Engineer: The target is small nuclear ribonucleoprotein F: EDPRNLPLNPKPFLNGLTGKPVMVKLKWGMEYKGYLVSVDGYMNMQLANTEEYIDGALSGHLGEVLIRCNNVLYIRGVEEEEEDGEMRE

The starting binder is this nanobody: EVQLVESGGGLVQPGGSLRLSCAASGRINDSYLLAWFRQAPGQEREFVAGISWNGDLTLYADSVRGRFTNSRDNSKNTLYLQMNSLRAEDTAVYYCAARETRGDIIPLSSEQYPYWGQGTLVTVSS

A model of the two together, with the target as the first chain:
Amino acid sequence: EDPRNLPLNPKPFLNGLTGKPVMVKLKWGMEYKGYLVSVDGYMNMQLANTEEYIDGALSGHLGEVLIRCNNVLYIRGVEEEEEDGEMRE
Amino acid sequence: EVQLVESGGGLVQPGGSLRLSCAASGRINDSYLLAWFRQAPGQEREFVAGISWNGDLTLYADSVRGRFTNSRDNSKNTLYLQMNSLRAEDTAVYYCAARETRGDIIPLSSEQYPYWGQGTLVTVSS
Repeated sequence: EDPRNLPLNPKPFLNGLTGKPVMVKLKWGMEYKGYLVSVDGYMNMQLANTEEYIDGALSGHLGEVLIRCNNVLYIRGVEEEEEDGEMRE
Repeated sequence: EVQLVESGGGLVQPGGSLRLSCAASGRINDSYLLAWFRQAPGQEREFVAGISWNGDLTLYADSVRGRFTNSRDNSKNTLYLQMNSLRAEDTAVYYCAARETRGDIIPLSSEQYPYWGQGTLVTVSS
């Protein structure tokens, strides 16, 4: 009889994004775009092909990164767009 | 430039403990992320643990979580890795690495780190 555990569980939402491109915004204003590879039981998120954006401008390419979920302001899926139409990297 | 010097490696029995140290010097400052990697023979360097410049963010690879503890002495720019319950699979050369970054994320790929120590060998045997 603990109803708090039934209606809100972020794990199913994050599982639905696994394997998909996502945008992760941190509390500090930085944004990271990459593929969500996994979410562990400690709420750490692993992203692949990660790009860092600061004030909307690409700041760098980080590859694989680990992000603590407690620093995340939001995460959303992004439409799969091949920038400039090329996919070979 | 940044200089990193590891110490504390050695031979230890399974179930034993070791404490590694990484002394950082040079142009290192609170804009740097410090991390431990390890490399077993014939393998790529693998992320072990990372810590943000202020010590508030500490992350571990799944293979070591619960057994290894990362910490930092802010006054001496020294990173420590306490390794407990060691297993044969932990045998490797352990490296301290550093990069400039914000402390919100920890890159897992070794190519993202421009500064490296010389390594300290940990052998878990018998």

How does it sit?

Analyst: Its CDR3 runs along a target strand, with I106 and L108 pairing backbone to backbone with the target's L66 and E64. In CDR2, L57 meets the target's R68, and L59 its N44 and L66. Numbering is sequential along each chain, not an antibody scheme. Every structure and shift in binding here comes from computation, not experiment.

Engineer: What does L57->W do?

Analyst: It is predicted to be beneficial and becomes the working design. Tryptophan keeps leucine's contact with the target's R68, and the binder's F47 gains one with target L66. A broad aromatic ring plausibly suits arginine's flat, charged end.

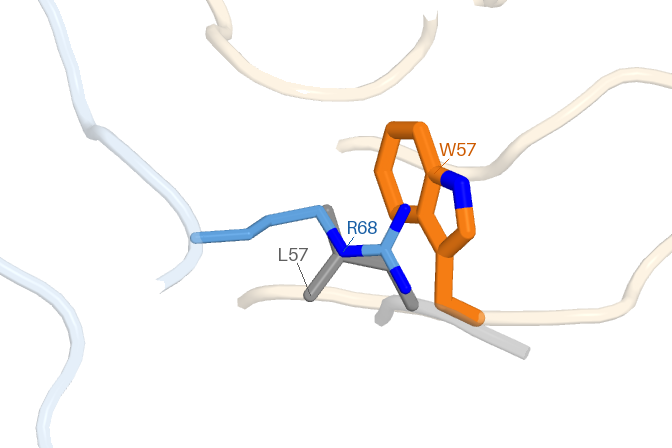
L57->W beside target R68, with the old side chain gray, the new one orange and target residues blue. Dashes in these pictures mark polar contacts in a single prediction; the discussion ignores those that don't recur across predictions.

Engineer: And I105->V, in CDR3?

Analyst: It is predicted to be neutral and is not kept. The smaller valine still reaches the target's Y32 and I67 and adds V65. Elsewhere, binder R102 gains a salt bridge to target E52, while binder F47 loses its contact.

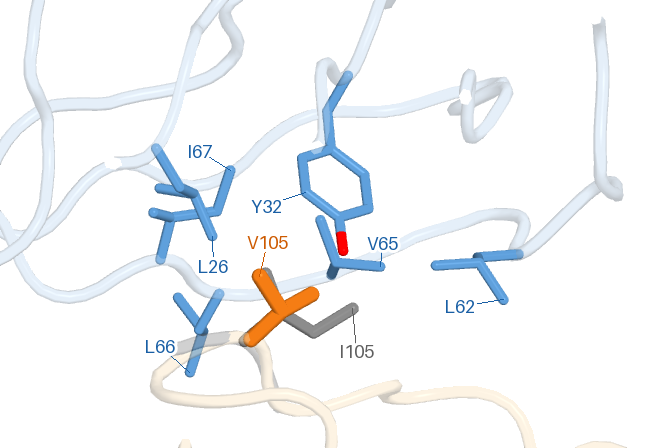
I105->V among target Y32, V65 and I67.

Engineer: How about W57->L/L108->K/E111->G?

Analyst: That mutant ranks lower. Lysine keeps the backbone bond to target E64 but gives up leucine's packing against target Q46, V65 and L66, a largely nonpolar patch that may suit a charge poorly. Losing the tryptophan could also contribute. Binder position 111 has no steady contact either way.

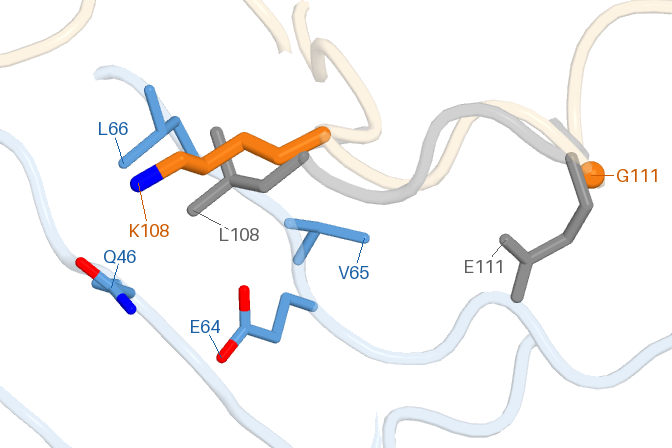
L108->K/E111->G with target Q46, E64, V65 and L66.

Engineer: What about D104->N/P107->Y/Q112->E?

Analyst: It scores far below the working design, with no reliable pose. Beforehand, binder D104 hydrogen-bonds to the target's R68 backbone and N71, P107 grazes its E64 and V65, and Q112 rests on its L62. Charge and bulk change together, so the cause is unresolved.

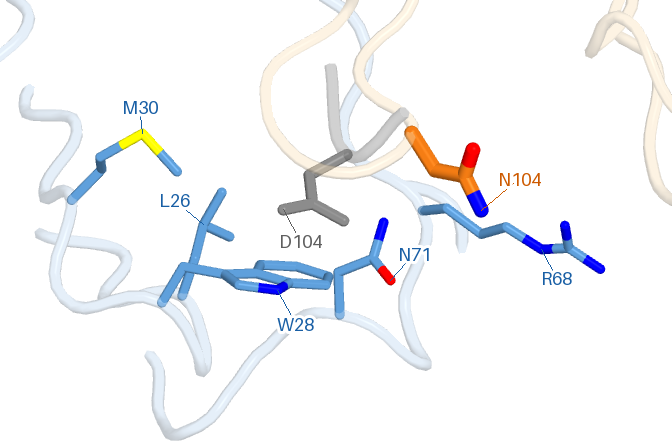
D104->N near target W28, R68 and N71.

Engineer: And G103->D/D104->Y/I106->Y?

Analyst: Predicted affinity is much lower, and the binder cannot be placed with confidence. The edits replace a flexible glycine, the aspartate bonded to target N71 and the isoleucine paired with target L66. The larger side chains may crowd the loop, but that is conjecture.

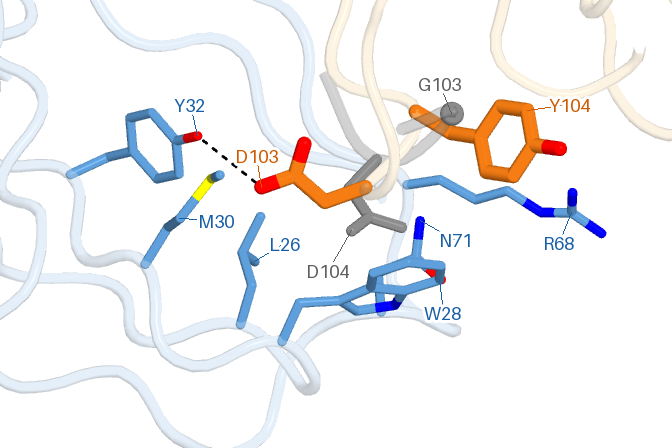
G103->D/D104->Y near target W28, Y32, R68 and N71.

Engineer: What comes of L59->M/I105->V/P107->V?

Analyst: This mutant outperforms in silico and becomes the working design. Binder M59 moves from the target's N44 and R68 to its L66. V105 keeps target Y32 but loses I67, and V107 lightly brushes target L62, E64 and V65. Binder W57 extends onto target L66 and I67, and binder D56 forms a salt bridge with R68, although D104 loses its backbone bond there. CDR2 may be better seated, but no single edit earns the credit.

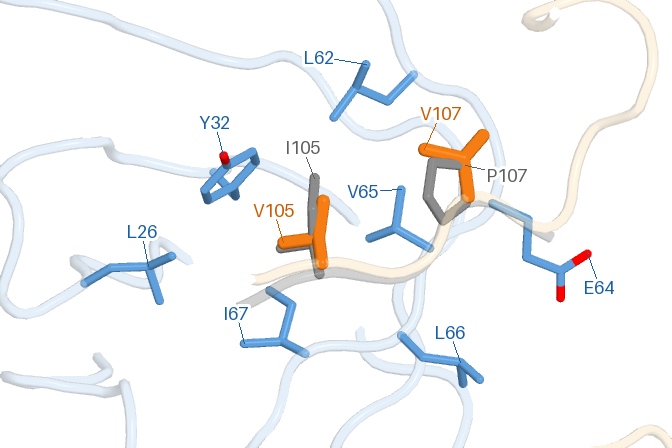
I105->V/P107->V with target Y32, L62, E64 and V65.

Engineer: What does D104->L do alone?

Analyst: It is predicted to be deleterious. Leucine lies against the target's W28 and N71 just as aspartate does, but the salt bridge from binder D56 to target R68 disappears. With an asparagine and an arginine nearby, this part of the target may prefer an acidic partner.

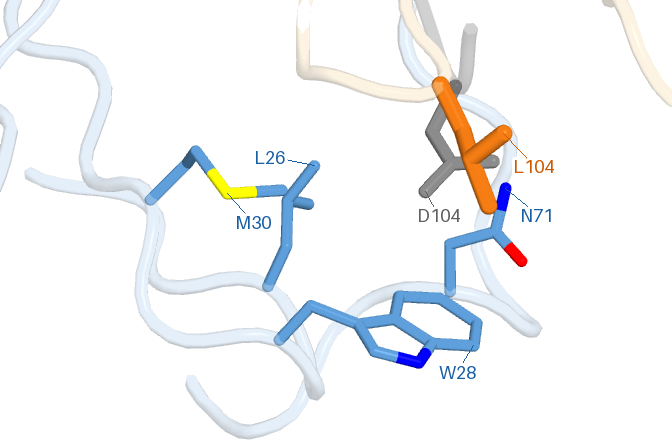
D104->L beside target W28 and N71.

Engineer: Suppose we take W57->L/V105->I/V107->P.

Analyst: These reversions underperform in silico. Leucine reaches only the target's R68, whereas tryptophan also covers N44, L66 and I67. Binder I105 regains target I67, and P107 remains a glancing contact. Lost coverage at 57 is a plausible cause, though binder S109 also loses its bond to the target's E64 backbone.

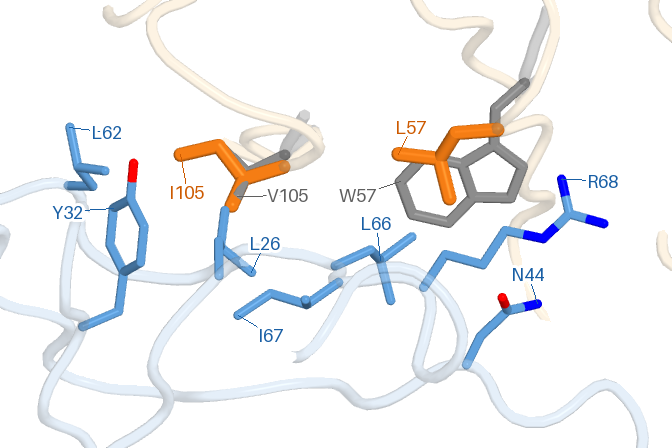
W57->L/V105->I with target Y32, N44, L66, I67 and R68.

Engineer: How does R99->K/R102->E/L108->F fare?

Analyst: It ranks lower. Binder F108 keeps leucine's contacts and adds target V65, while position 99 only skims target L62 either way. Binder E102 keeps target I54 but loses M30. That loss or the charge reversal could matter, as could the ring's fit at 108.

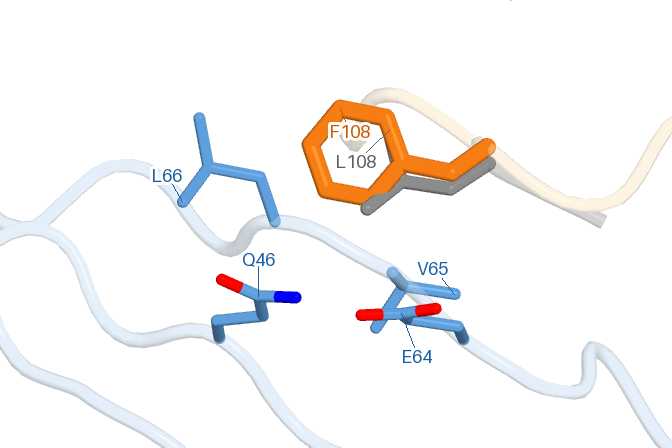
L108->F against target Q46, E64, V65 and L66.

Engineer: And M59->E/I106->L/S109->H?

Analyst: Predicted affinity is lower. Binder E59 stays on target L66 and gains a hydrogen bond to N44, but brings a negative charge toward the target's D40, which may be unfavorable. Binder L106 preserves the backbone pairing, and H109 trades serine's hydrogen bond to target E64 for packing. Their effects cannot be separated.

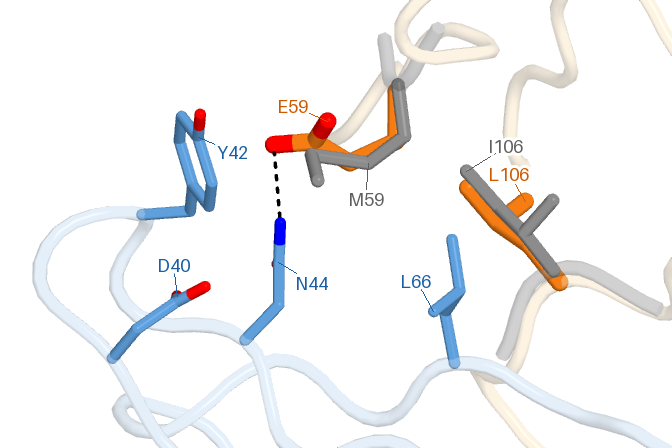
M59->E/I106->L near target D40, N44 and L66.

Engineer: What about L108->H by itself?

Analyst: It is predicted to be strongly deleterious. Leucine packs against the target's Q46, E64 and L66 and pairs with the E64 backbone. Histidine loses that pairing and only grazes E64 and L66. A rigid, polar ring apparently fits badly, and new bonds from binder D104 to target R68 do not compensate.

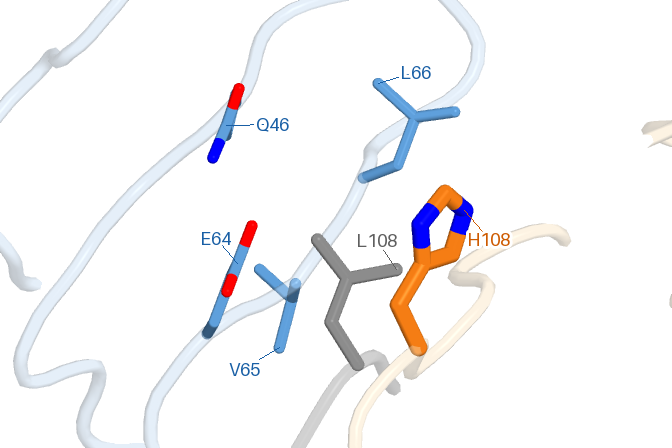
L108->H beside target Q46, E64 and L66.

Engineer: What happens with L33->I/S52->N/T58->I?

Analyst: The mutant ranks higher and is the new working design. Binder positions 33, in CDR1, and 58, in CDR2, have no steady target contact before or after, and N52 gains only a faint touch on target R68. The contacts do not explain the gain; an effect on loop shape is possible.

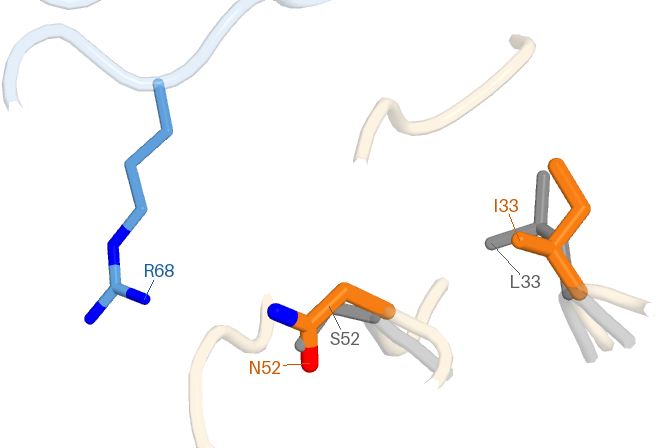
L33->I/S52->N with target R68.

Engineer: And L108->S?

Analyst: Its predicted affinity is about unchanged, so leucine stays. Serine gives up packing on the target's Q46 and L66, but the pose shifts. It keeps the backbone pairing with target E64, adds pairing with L62 and makes a further hydrogen bond to the E64 backbone. Those bonds may offset the lost packing, an arrangement histidine does not reach.

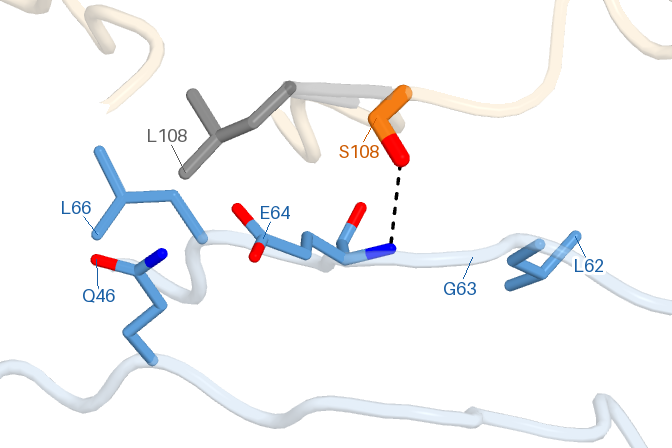
L108->S with target Q46, L62, E64 and L66.

Engineer: What does S109->G do?

Analyst: It scores above the working design and replaces it. Serine's hydrogen bond to the target's E64 backbone goes, leaving only a light touch. That bond is evidently dispensable, but the contacts do not show why removing it helps.

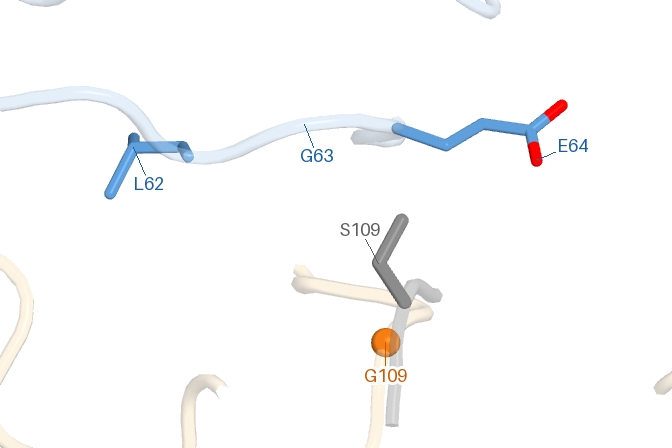
S109->G near target L62, G63 and E64.

Engineer: How about W57->L/I58->T/M59->L?

Analyst: Restoring these CDR2 residues ranks far lower. Binder L57 keeps target R68 but uncovers N44, L66 and I67. Binder L59 meets target L66 as methionine does, and T58 only brushes R68. The tryptophan is the clearest loss, consistent with its benefit as a single edit, though the other reversions may contribute.

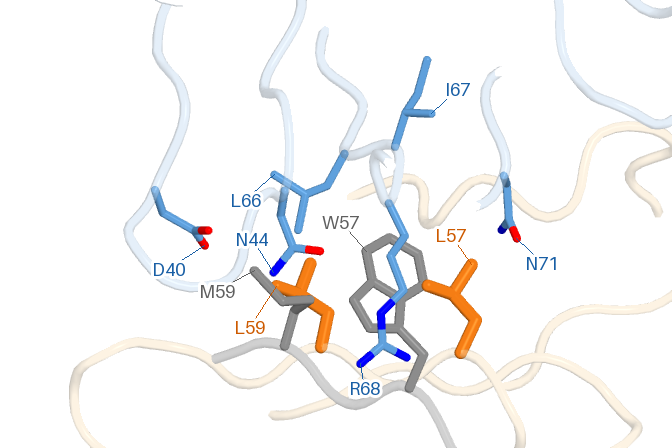
W57->L/M59->L with target N44, L66, I67 and R68.

Engineer: And G109->K?

Analyst: It is predicted to be neutral, and glycine stays. Lysine skims the target's L62, G63 and E64 without forming a salt bridge, where glycine skims only E64. The position seems to have room for a long side chain, so small size alone is unlikely to explain glycine's advantage over serine.

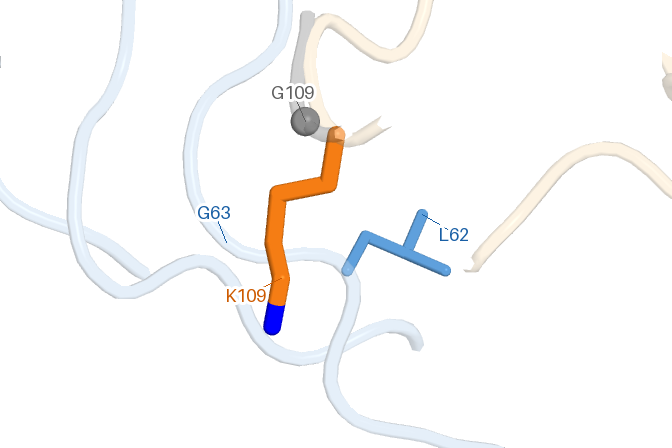
G109->K near target L62 and G63.

Engineer: What about W57->F/R99->Y/G103->H?

Analyst: It underperforms in silico. Binder F57 keeps the target's N44, L66 and R68 but misses I67, and Y99 loses arginine's slight touch on target L62. Binder H103 packs against target L26 and M30, and its backbone bond switches from Y32 to N71. Binder I106 and L108 both stop packing on target L66, so the new bulk may unsettle the loop.

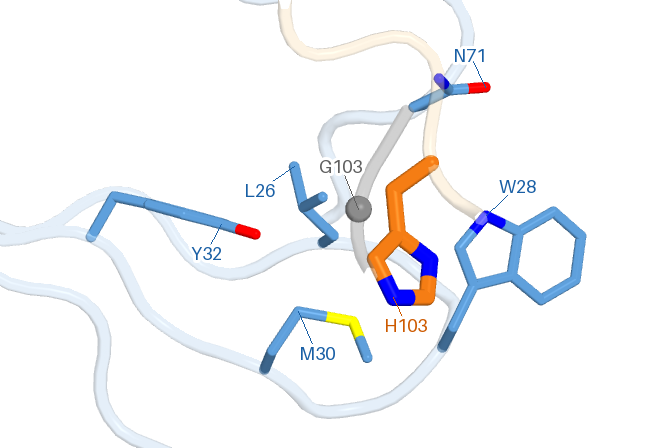
G103->H among target L26, M30, Y32 and N71.

Engineer: And R102->K/G103->S/V105->P?

Analyst: That scores far below the working design. Lysine loses the binder arginine's packing on target M30 and I54 and its hydrogen bond to target S59. Binder S103 bonds to target E52 in place of glycine's backbone bond to Y32. Binder P105 adds target V65 and I67 to its Y32 contact, but proline restricts the backbone, and neighboring I106 loses its packing on target L66. Any of these edits could contribute.

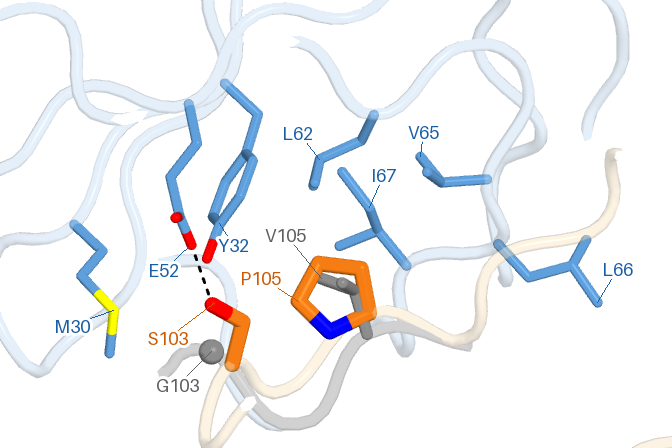
G103->S/V105->P with target Y32, E52, V65 and I67.

Engineer: Which design comes out best?

Analyst: The one carrying L33->I/S52->N/L57->W/T58->I/L59->M/I105->V/P107->V/S109->G. It ranks far above the start, with a confidently predicted interface. Its sequence is: EVQLVESGGGLVQPGGSLRLSCAASGRINDSYILAWFRQAPGQEREFVAGINWNGDWIMYADSVRGRFTNSRDNSKNTLYLQMNSLRAEDTAVYYCAARETRGDVIVLGSEQYPYWGQGTLVTVSS

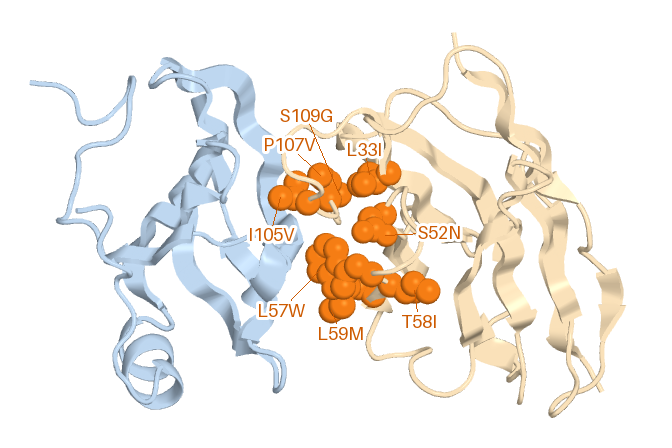
The final complex, target pale blue and binder pale orange, with side chains that differ from the start as orange spheres.

Engineer: So what does this target want from a binder?

Analyst: The predictions favor a CDR3 whose backbone pairs with the target's E64 and L66, through binder positions 108 and 106. Leucine suits 108, and serine matches it in a shifted pose. In CDR2 they favor tryptophan at 57, covering target N44, L66, I67 and R68, with D56 bridging to R68 and nonpolar M59 against L66.

They also favor aspartate over leucine at binder position 104, valine or isoleucine at 105 against target Y32, and glycine or lysine at 109. Binder R102, reaching target M30, I54 and S59, and G103, bonded to Y32, look worth keeping, though they change only alongside other edits.

The predictions argue against histidine at 108 and a return to leucine at 57. Less certainly, they disfavor glutamate at 59 and combinations that add bulk or rigidity across binder positions 103 to 107.